# Designing a minibinder for a putative nucleic-acid-binding protein from Sphingomonas

Target sequence: MRSVDTNVVLRLIVADDKAQVREVQTLLQNEVLHVSLTVLIEVEWVLRSAYGWRRERTAEVLTVLTDLDGLDVEEAAMVRWAAGRLAEGADFADMIHLVAARHMSGFVTFDRSLARGAGEDAPLPVETLGVS

Starting binder: MKKKKKEEILEELINLSFEELLKVLKEFVSKVDKEDKEEIEELAEFLLDLAFEYTKEHGNNPETSIVVLIIWRLVPYLRR

All structures and binding outcomes here are computed predictions, not measurements.

## Phe52Gly and Pro62Phe

Problem: Where does a variant with Phe52Gly and Pro62Phe stand against the starting binder in predicted binding?

Solution: Behind it, with no reliable bound structure. In the starting binder, Phe52 on helix 3 covers target Ala15 through Lys18 and Val21, while Pro62 on helix 4 rests against target Trp53 and Arg57. Removing one ring and enlarging another could each spoil the fit.

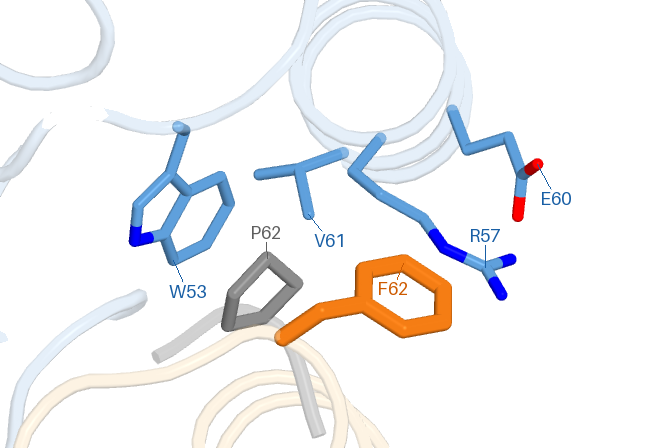
Pro62Phe near target Trp53, Arg57, Glu60 and Val61, with the old side chain gray, the new one orange and target residues blue. Here and below, any dashes link polar atoms that lie close in one sampled model; only those that persist from model to model count as bonds in the text.

## Pro62Ile and Arg79Gly

Problem: Is predicted binding better after Pro62Ile and Arg79Gly, or not?

Solution: It is worse, and the pose is uncertain. Branched isoleucine may fit target Trp53 and Arg57 less well than compact proline. Glycine also removes the side chain of binder Arg79, a helix 4 residue that touches target Gln29 and hydrogen-bonds to the Leu28 backbone.

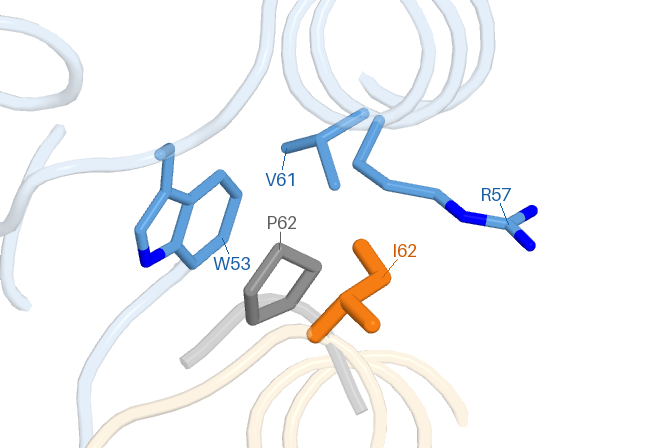
Pro62Ile beside target Trp53, Arg57 and Val61.

## Glu45Gln, Asp49Thr and Val75Thr

Problem: Say we introduce Glu45Gln, Asp49Thr and Val75Thr. Is the prediction a gain, a loss or no real change?

Solution: No real change. Helix 3 gives up its salt bridges, from Glu45 to target Arg22 and from Asp49 to target Lys18, so these charge pairs seem dispensable. On helix 4, threonine keeps valine's contact with target Leu28 but not Gln29. The starting binder remains the working design.

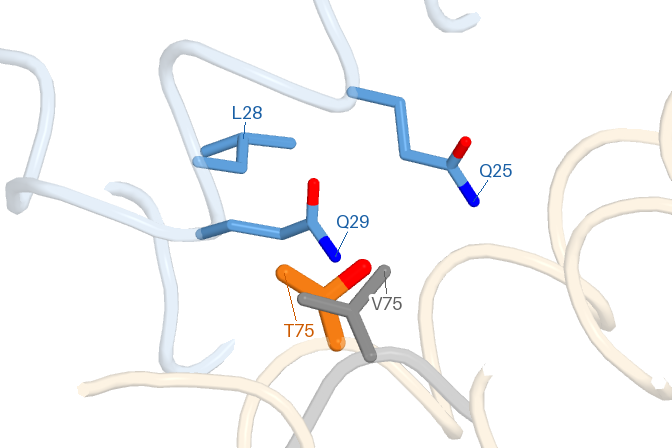
Val75Thr beside target Gln25, Leu28 and Gln29.

## Pro62Asn and Ser65Asp

Problem: Would you classify the Pro62Asn, Ser65Asp variant as enhancing, reducing or neutral for predicted affinity?

Solution: Affinity-reducing, with no dependable pose. Binder Ser65, on helix 4, lies against target Ile13 and Trp53. Burying a charge by these hydrophobic residues is probably costly, though replacing the neighboring proline may also matter.

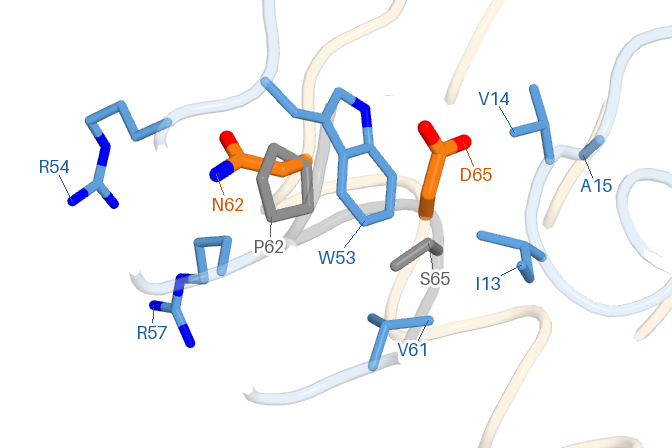
Ser65Asp and Pro62Asn near target Ile13, Trp53, Arg57 and Val61.

## Phe52Asp and Arg79Leu

Problem: Is there any predicted benefit from Phe52Asp and Arg79Leu?

Solution: None. The pair is a liability and leaves the binder's placement unclear. Aspartate trades a broad ring for a negative charge near target Asp16 and Asp17, which may repel it. Leucine cannot make arginine's side-chain hydrogen bonds.

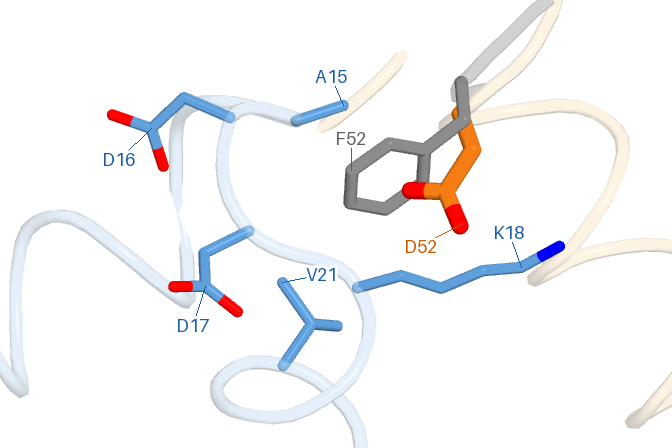
Phe52Asp by target Ala15 through Lys18 and Val21, with the variant laid onto the earlier design's pose.

## Phe52Tyr

Problem: Does Phe52Tyr make the binder bind better in the prediction?

Solution: Yes, predicted binding rises greatly. Tyrosine stays against target Asp16, Asp17 and Lys18 while leaving Ala15 and Val21. Its hydroxyl plausibly suits this charged patch, although no hydrogen bond from it is evident.

The surroundings shift too. Binder Thr55 reaches target Asp16, Leu48 reaches target Gln25, and Asn60 gains a backbone hydrogen bond with target Trp53, while helix 4 loses some contacts. This variant becomes the working design.

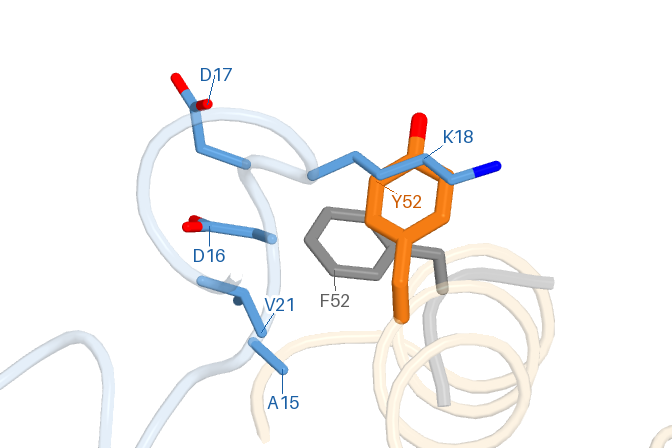
Phe52Tyr beside target Ala15 through Lys18 and Val21.

## Asn61Arg and Arg79Ser

Problem: Where do Asn61Arg and Arg79Ser leave predicted binding relative to the working design?

Solution: Behind it. Binder loop position 61 only grazes target Trp53 with either residue. Ser79 hydrogen-bonds to the backbone of target Gln29 in place of arginine's packing. Elsewhere some contacts form, but binder Tyr52 loses target Asp17 and Thr55 loses target Ala15, which may explain the decline.

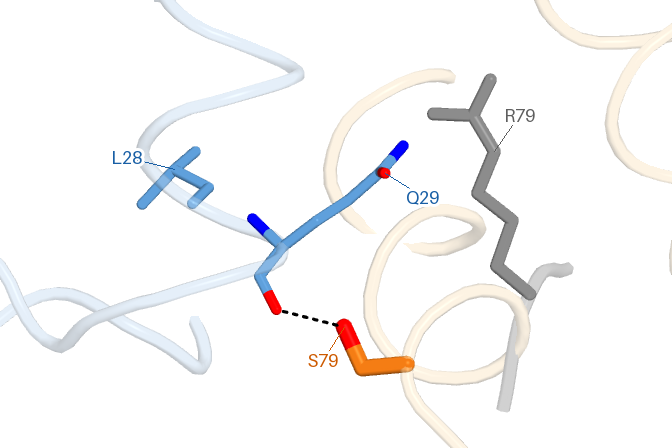
Arg79Ser near target Leu28 and Gln29, with the old binder laid onto the new pose.

## Glu63Asn and Val75Thr

Problem: Is modelled binding better after Glu63Asn and Val75Thr?

Solution: Not better, but about the same. On helix 4, Asn63 hydrogen-bonds to target Arg57, which glutamate only brushed, and position 75 loses its faint contact with target Gln25. Binder Asn60 loses its backbone bond with target Trp53, so the changes may cancel.

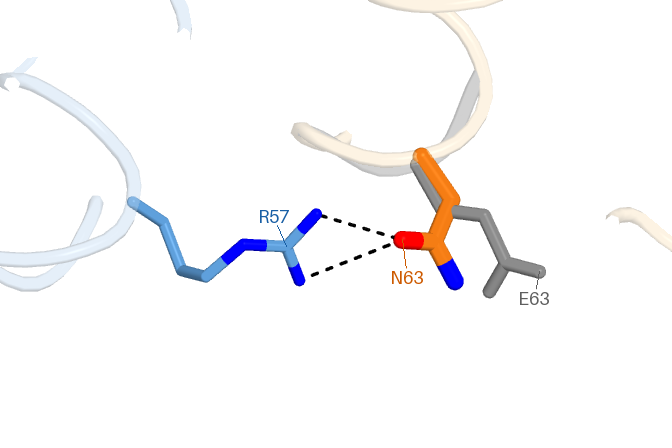
Glu63Asn beside target Arg57.

## Pro62Tyr, Ser65Asp and Leu69Glu

Problem: Suppose we build in Pro62Tyr, Ser65Asp and Leu69Glu. Is the predicted result gain, loss or no real change?

Solution: A large loss, with no trustworthy pose. In the working design, Ser65 hydrogen-bonds to the backbone of target Ile13, and Leu69 on helix 4 nestles against target Val64 and Leu65. The variant presents acids to this hydrophobic surface and adds bulk at binder position 62. Any of these could be responsible.

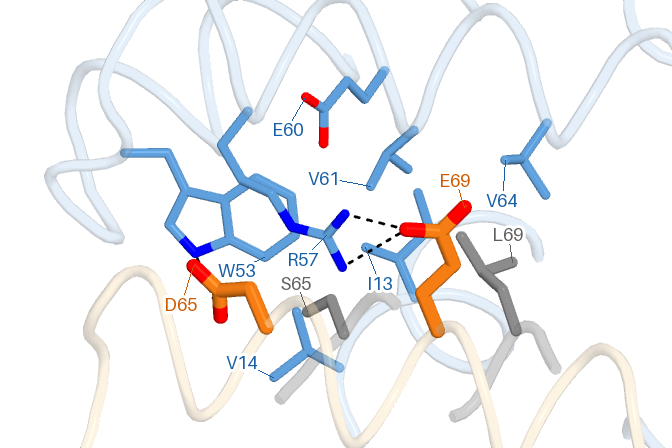
Leu69Glu and Ser65Asp near target Ile13, Trp53, Val61 and Val64.

## Asn60Pro

Problem: Is Asn60Pro predicted to be affinity-enhancing, affinity-reducing or neutral?

Solution: Neutral. Asn60, in the binder's loop, touches target Val14 and hydrogen-bonds with Asp16 and Trp53. Proline rests on target Tyr51 instead, and binder Ile66 reaches target Val64. New packing may offset the lost bonds.

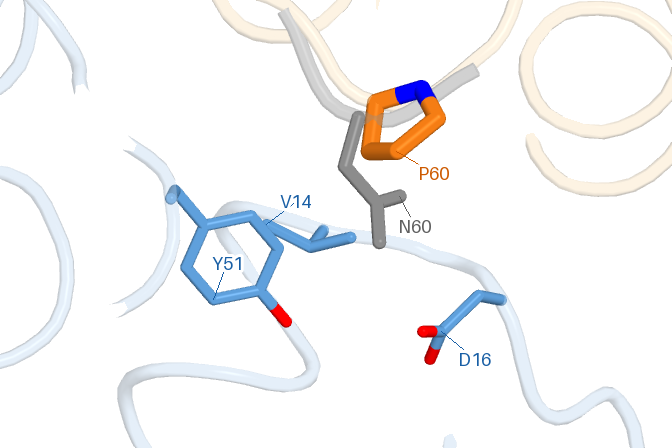
Asn60Pro near target Val14, Asp16 and Tyr51.

## Trp72Thr and Arg73Ser

Problem: Do Trp72Thr and Arg73Ser bring any predicted benefit?

Solution: No, they are predicted to hurt. Trp72 on helix 4 spans target Leu12, Val21, Val24, Gln25, Leu28 and Leu68, whereas threonine only skims Gln25. Binder position 73 has little contact before or after, so uncovering this largely hydrophobic patch is the likelier cause.

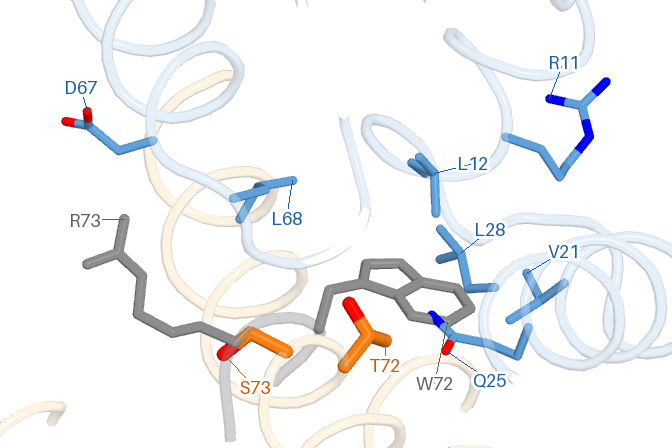
Trp72Thr and Arg73Ser near target Leu12, Val21, Gln25, Leu28 and Leu68.

## Asn60Met, Asn61Tyr and Ser65Leu

Problem: Do Asn60Met, Asn61Tyr and Ser65Leu improve predicted binding?

Solution: No, it falls sharply, and no clear pose emerges. Each replacement adds bulk where the binder approaches target Trp53. Leucine matches the hydrophobic character of target Ile13 and Trp53 but may be too large for serine's space. The loop replacements could share the blame.

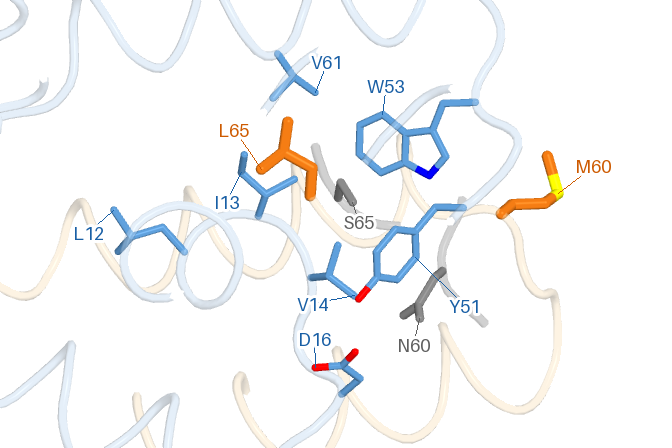
Ser65Leu and Asn60Met near target Ile13, Val14, Asp16, Tyr51 and Trp53.

## Asp49Tyr

Problem: How does the Asp49Tyr variant stand against the working design in predicted binding?

Solution: Level with it. Binder Asp49 forms a salt bridge with target Arg22, while tyrosine finds no lasting partner. Nearby, binder Leu48 shifts from target Gln25 to Arg22, and Ala44 gains a backbone hydrogen bond with Gln25. Again the charge pair appears optional.

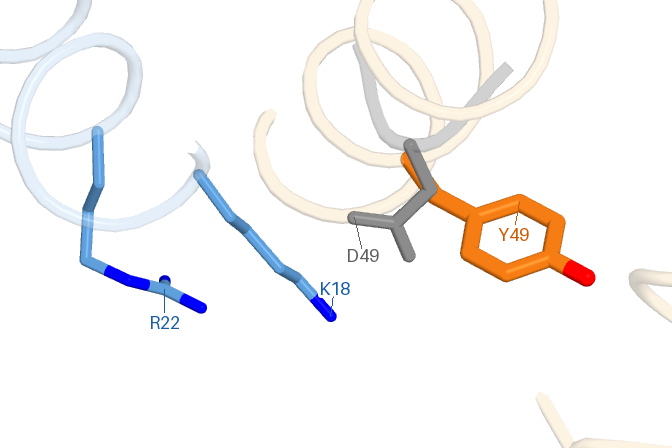
Asp49Tyr near target Lys18 and Arg22.

## Ser65Asn and Arg79Asn

Problem: Is binding predicted to be better after Ser65Asn and Arg79Asn, or not?

Solution: It is far worse, and the pose is unresolved. Asparagine is polar like serine but larger, so it may crowd target Ile13 and Trp53. Shortening binder Arg79, which lies on target Gln29, may contribute.

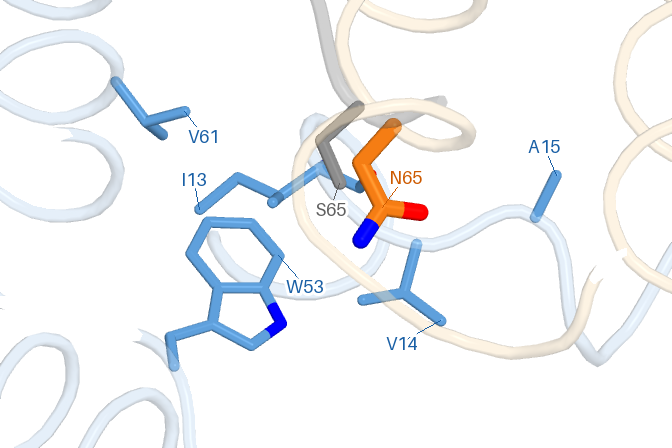
Ser65Asn near target Ile13, Val14, Trp53 and Val61.

## Glu45Asp, Ser65Ala and Pro76His

Problem: Say we make Glu45Asp, Ser65Ala and Pro76His together. Is the prediction a gain, a loss or no real change?

Solution: A gain. Glu45 hardly reaches target Arg22, but Asp45 forms a salt bridge and a backbone hydrogen bond with it, and also bonds to target Gln25. Ala65 gives up serine's hydrogen bond yet stays against target Ile13 and Trp53 and adds Val61. On helix 4, His76 meets target Asp69, where proline had no steady contact.

Any of these could help, and all three enter the working design.

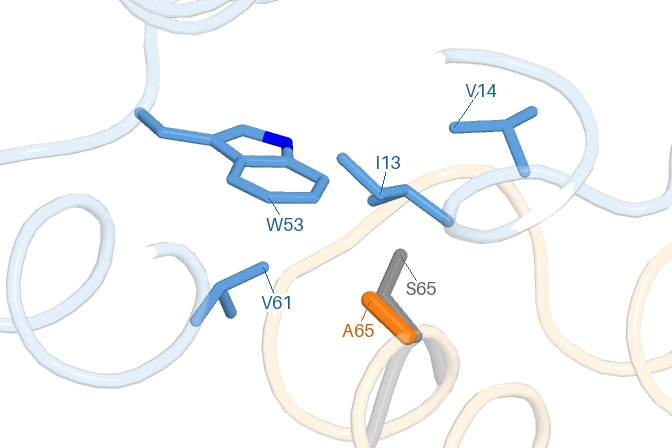
Ser65Ala beside target Ile13, Val14, Trp53 and Val61.

## Ala65Lys

Problem: Would you class Ala65Lys as enhancing, reducing or neutral for predicted affinity?

Solution: Strongly affinity-reducing, with no credible pose. Here the effect belongs to a single replacement. The space that alanine occupies among target Ile13, Trp53 and Val61 is probably too tight and too hydrophobic for a long, charged side chain.

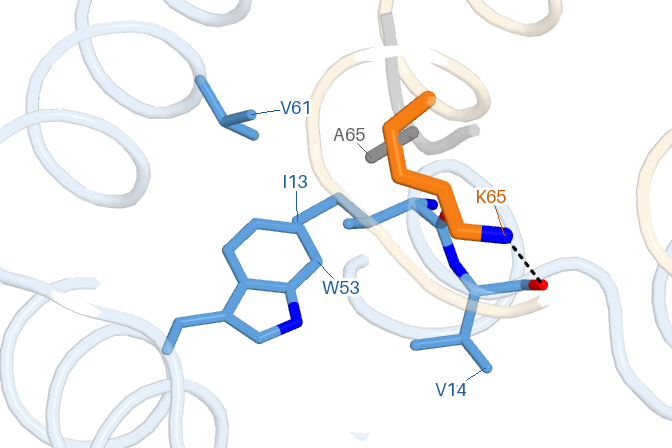
Ala65Lys near target Ile13, Val14, Trp53 and Val61.

## Asn60Pro in the updated working design

Problem: Is there any predicted benefit from Asn60Pro now?

Solution: No benefit and no harm. Proline again trades target Val14 and Asp16 for Tyr51, this time keeping the backbone hydrogen bond with Trp53. The loop seems to accept either arrangement, and Asn60 stays.

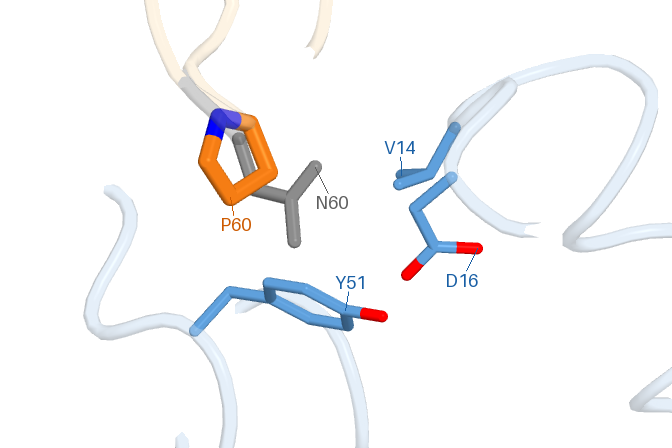
Asn60Pro beside target Val14, Asp16 and Tyr51.

## Glu63Leu, Leu69Asp and His76Arg

Problem: Do Glu63Leu, Leu69Asp and His76Arg raise predicted binding?

Solution: No, it drops steeply, and the binder cannot be placed reliably. Leucine cannot keep the salt bridge Glu63 now makes with target Arg57, and aspartate puts a charge toward target Val64 and Leu65. Arginine might complement target Asp69, but its own effect is hidden. The acid at binder position 69 is a plausible culprit, since the variant with glutamate there also fares badly.

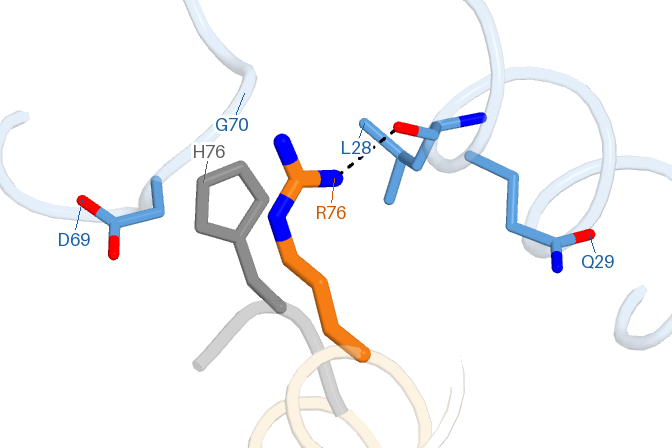
His76Arg near target Leu28, Gln29, Asp69 and Gly70.

## Ala65Gly and Trp72Phe

Problem: Where does the Ala65Gly, Trp72Phe variant stand relative to the working design in predicted binding?

Solution: Ahead of it. Glycine only lightly touches target Ile13 and Trp53. Phenylalanine keeps target Leu12, Val21 and Gln25 but releases Val24, Leu28 and Leu68. Meanwhile, binder Leu69 reaches target Leu12 and Asn60 gains a hydrogen bond to target Trp53, although Asp45 loses its bond to target Gln25.

Smaller residues may let helix 4 settle better, but the contacts do not show which replacement helps. Both are kept.

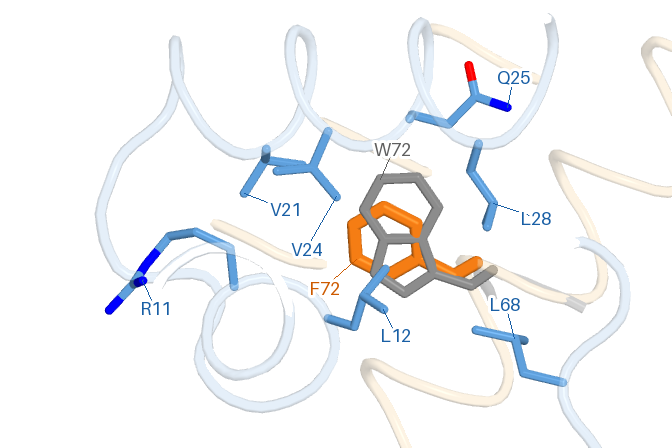
Trp72Phe near target Leu12, Val21, Val24, Gln25, Leu28 and Leu68.

## What the target wants from a binder

The best design carries Glu45Asp, Phe52Tyr, Ser65Gly, Trp72Phe and Pro76His. It is predicted to bind far better than the starting binder, with a confidently modelled interface.

Final binder: MKKKKKEEILEELINLSFEELLKVLKEFVSKVDKEDKEEIEELADFLLDLAYEYTKEHGNNPETGIVVLIIFRLVHYLRR

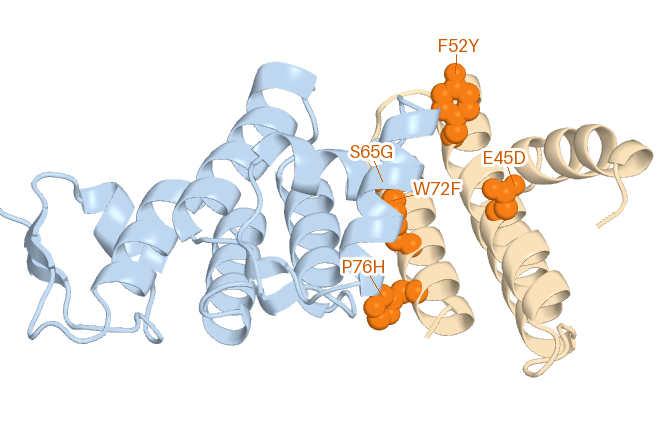
The whole final complex, with the target pale blue, the binder pale orange and side chains that differ from the start as orange spheres.

The predictions favor tyrosine at binder position 52, against target Asp16, Asp17 and Lys18. On helix 4, they favor a tiny residue at 65 facing target Ile13 and Trp53, leucine at 69 against target Val64 and Leu65, and an aromatic ring at 72 over target Leu12 and Val21. Binder Pro62 and Arg79 look worth keeping, although they are only ever replaced alongside other residues.

Around this core, the predictions favor Asp45 by target Arg22 and His76 by target Asp69, with their individual contributions unknown. Binder positions 49, 60 and 75 tolerate some change.

Above all, the predictions argue against anything larger than serine, or charged, at binder position 65. On evidence from combined replacements, they also discourage acids at 69 and the loss of the rings at 52 and 72.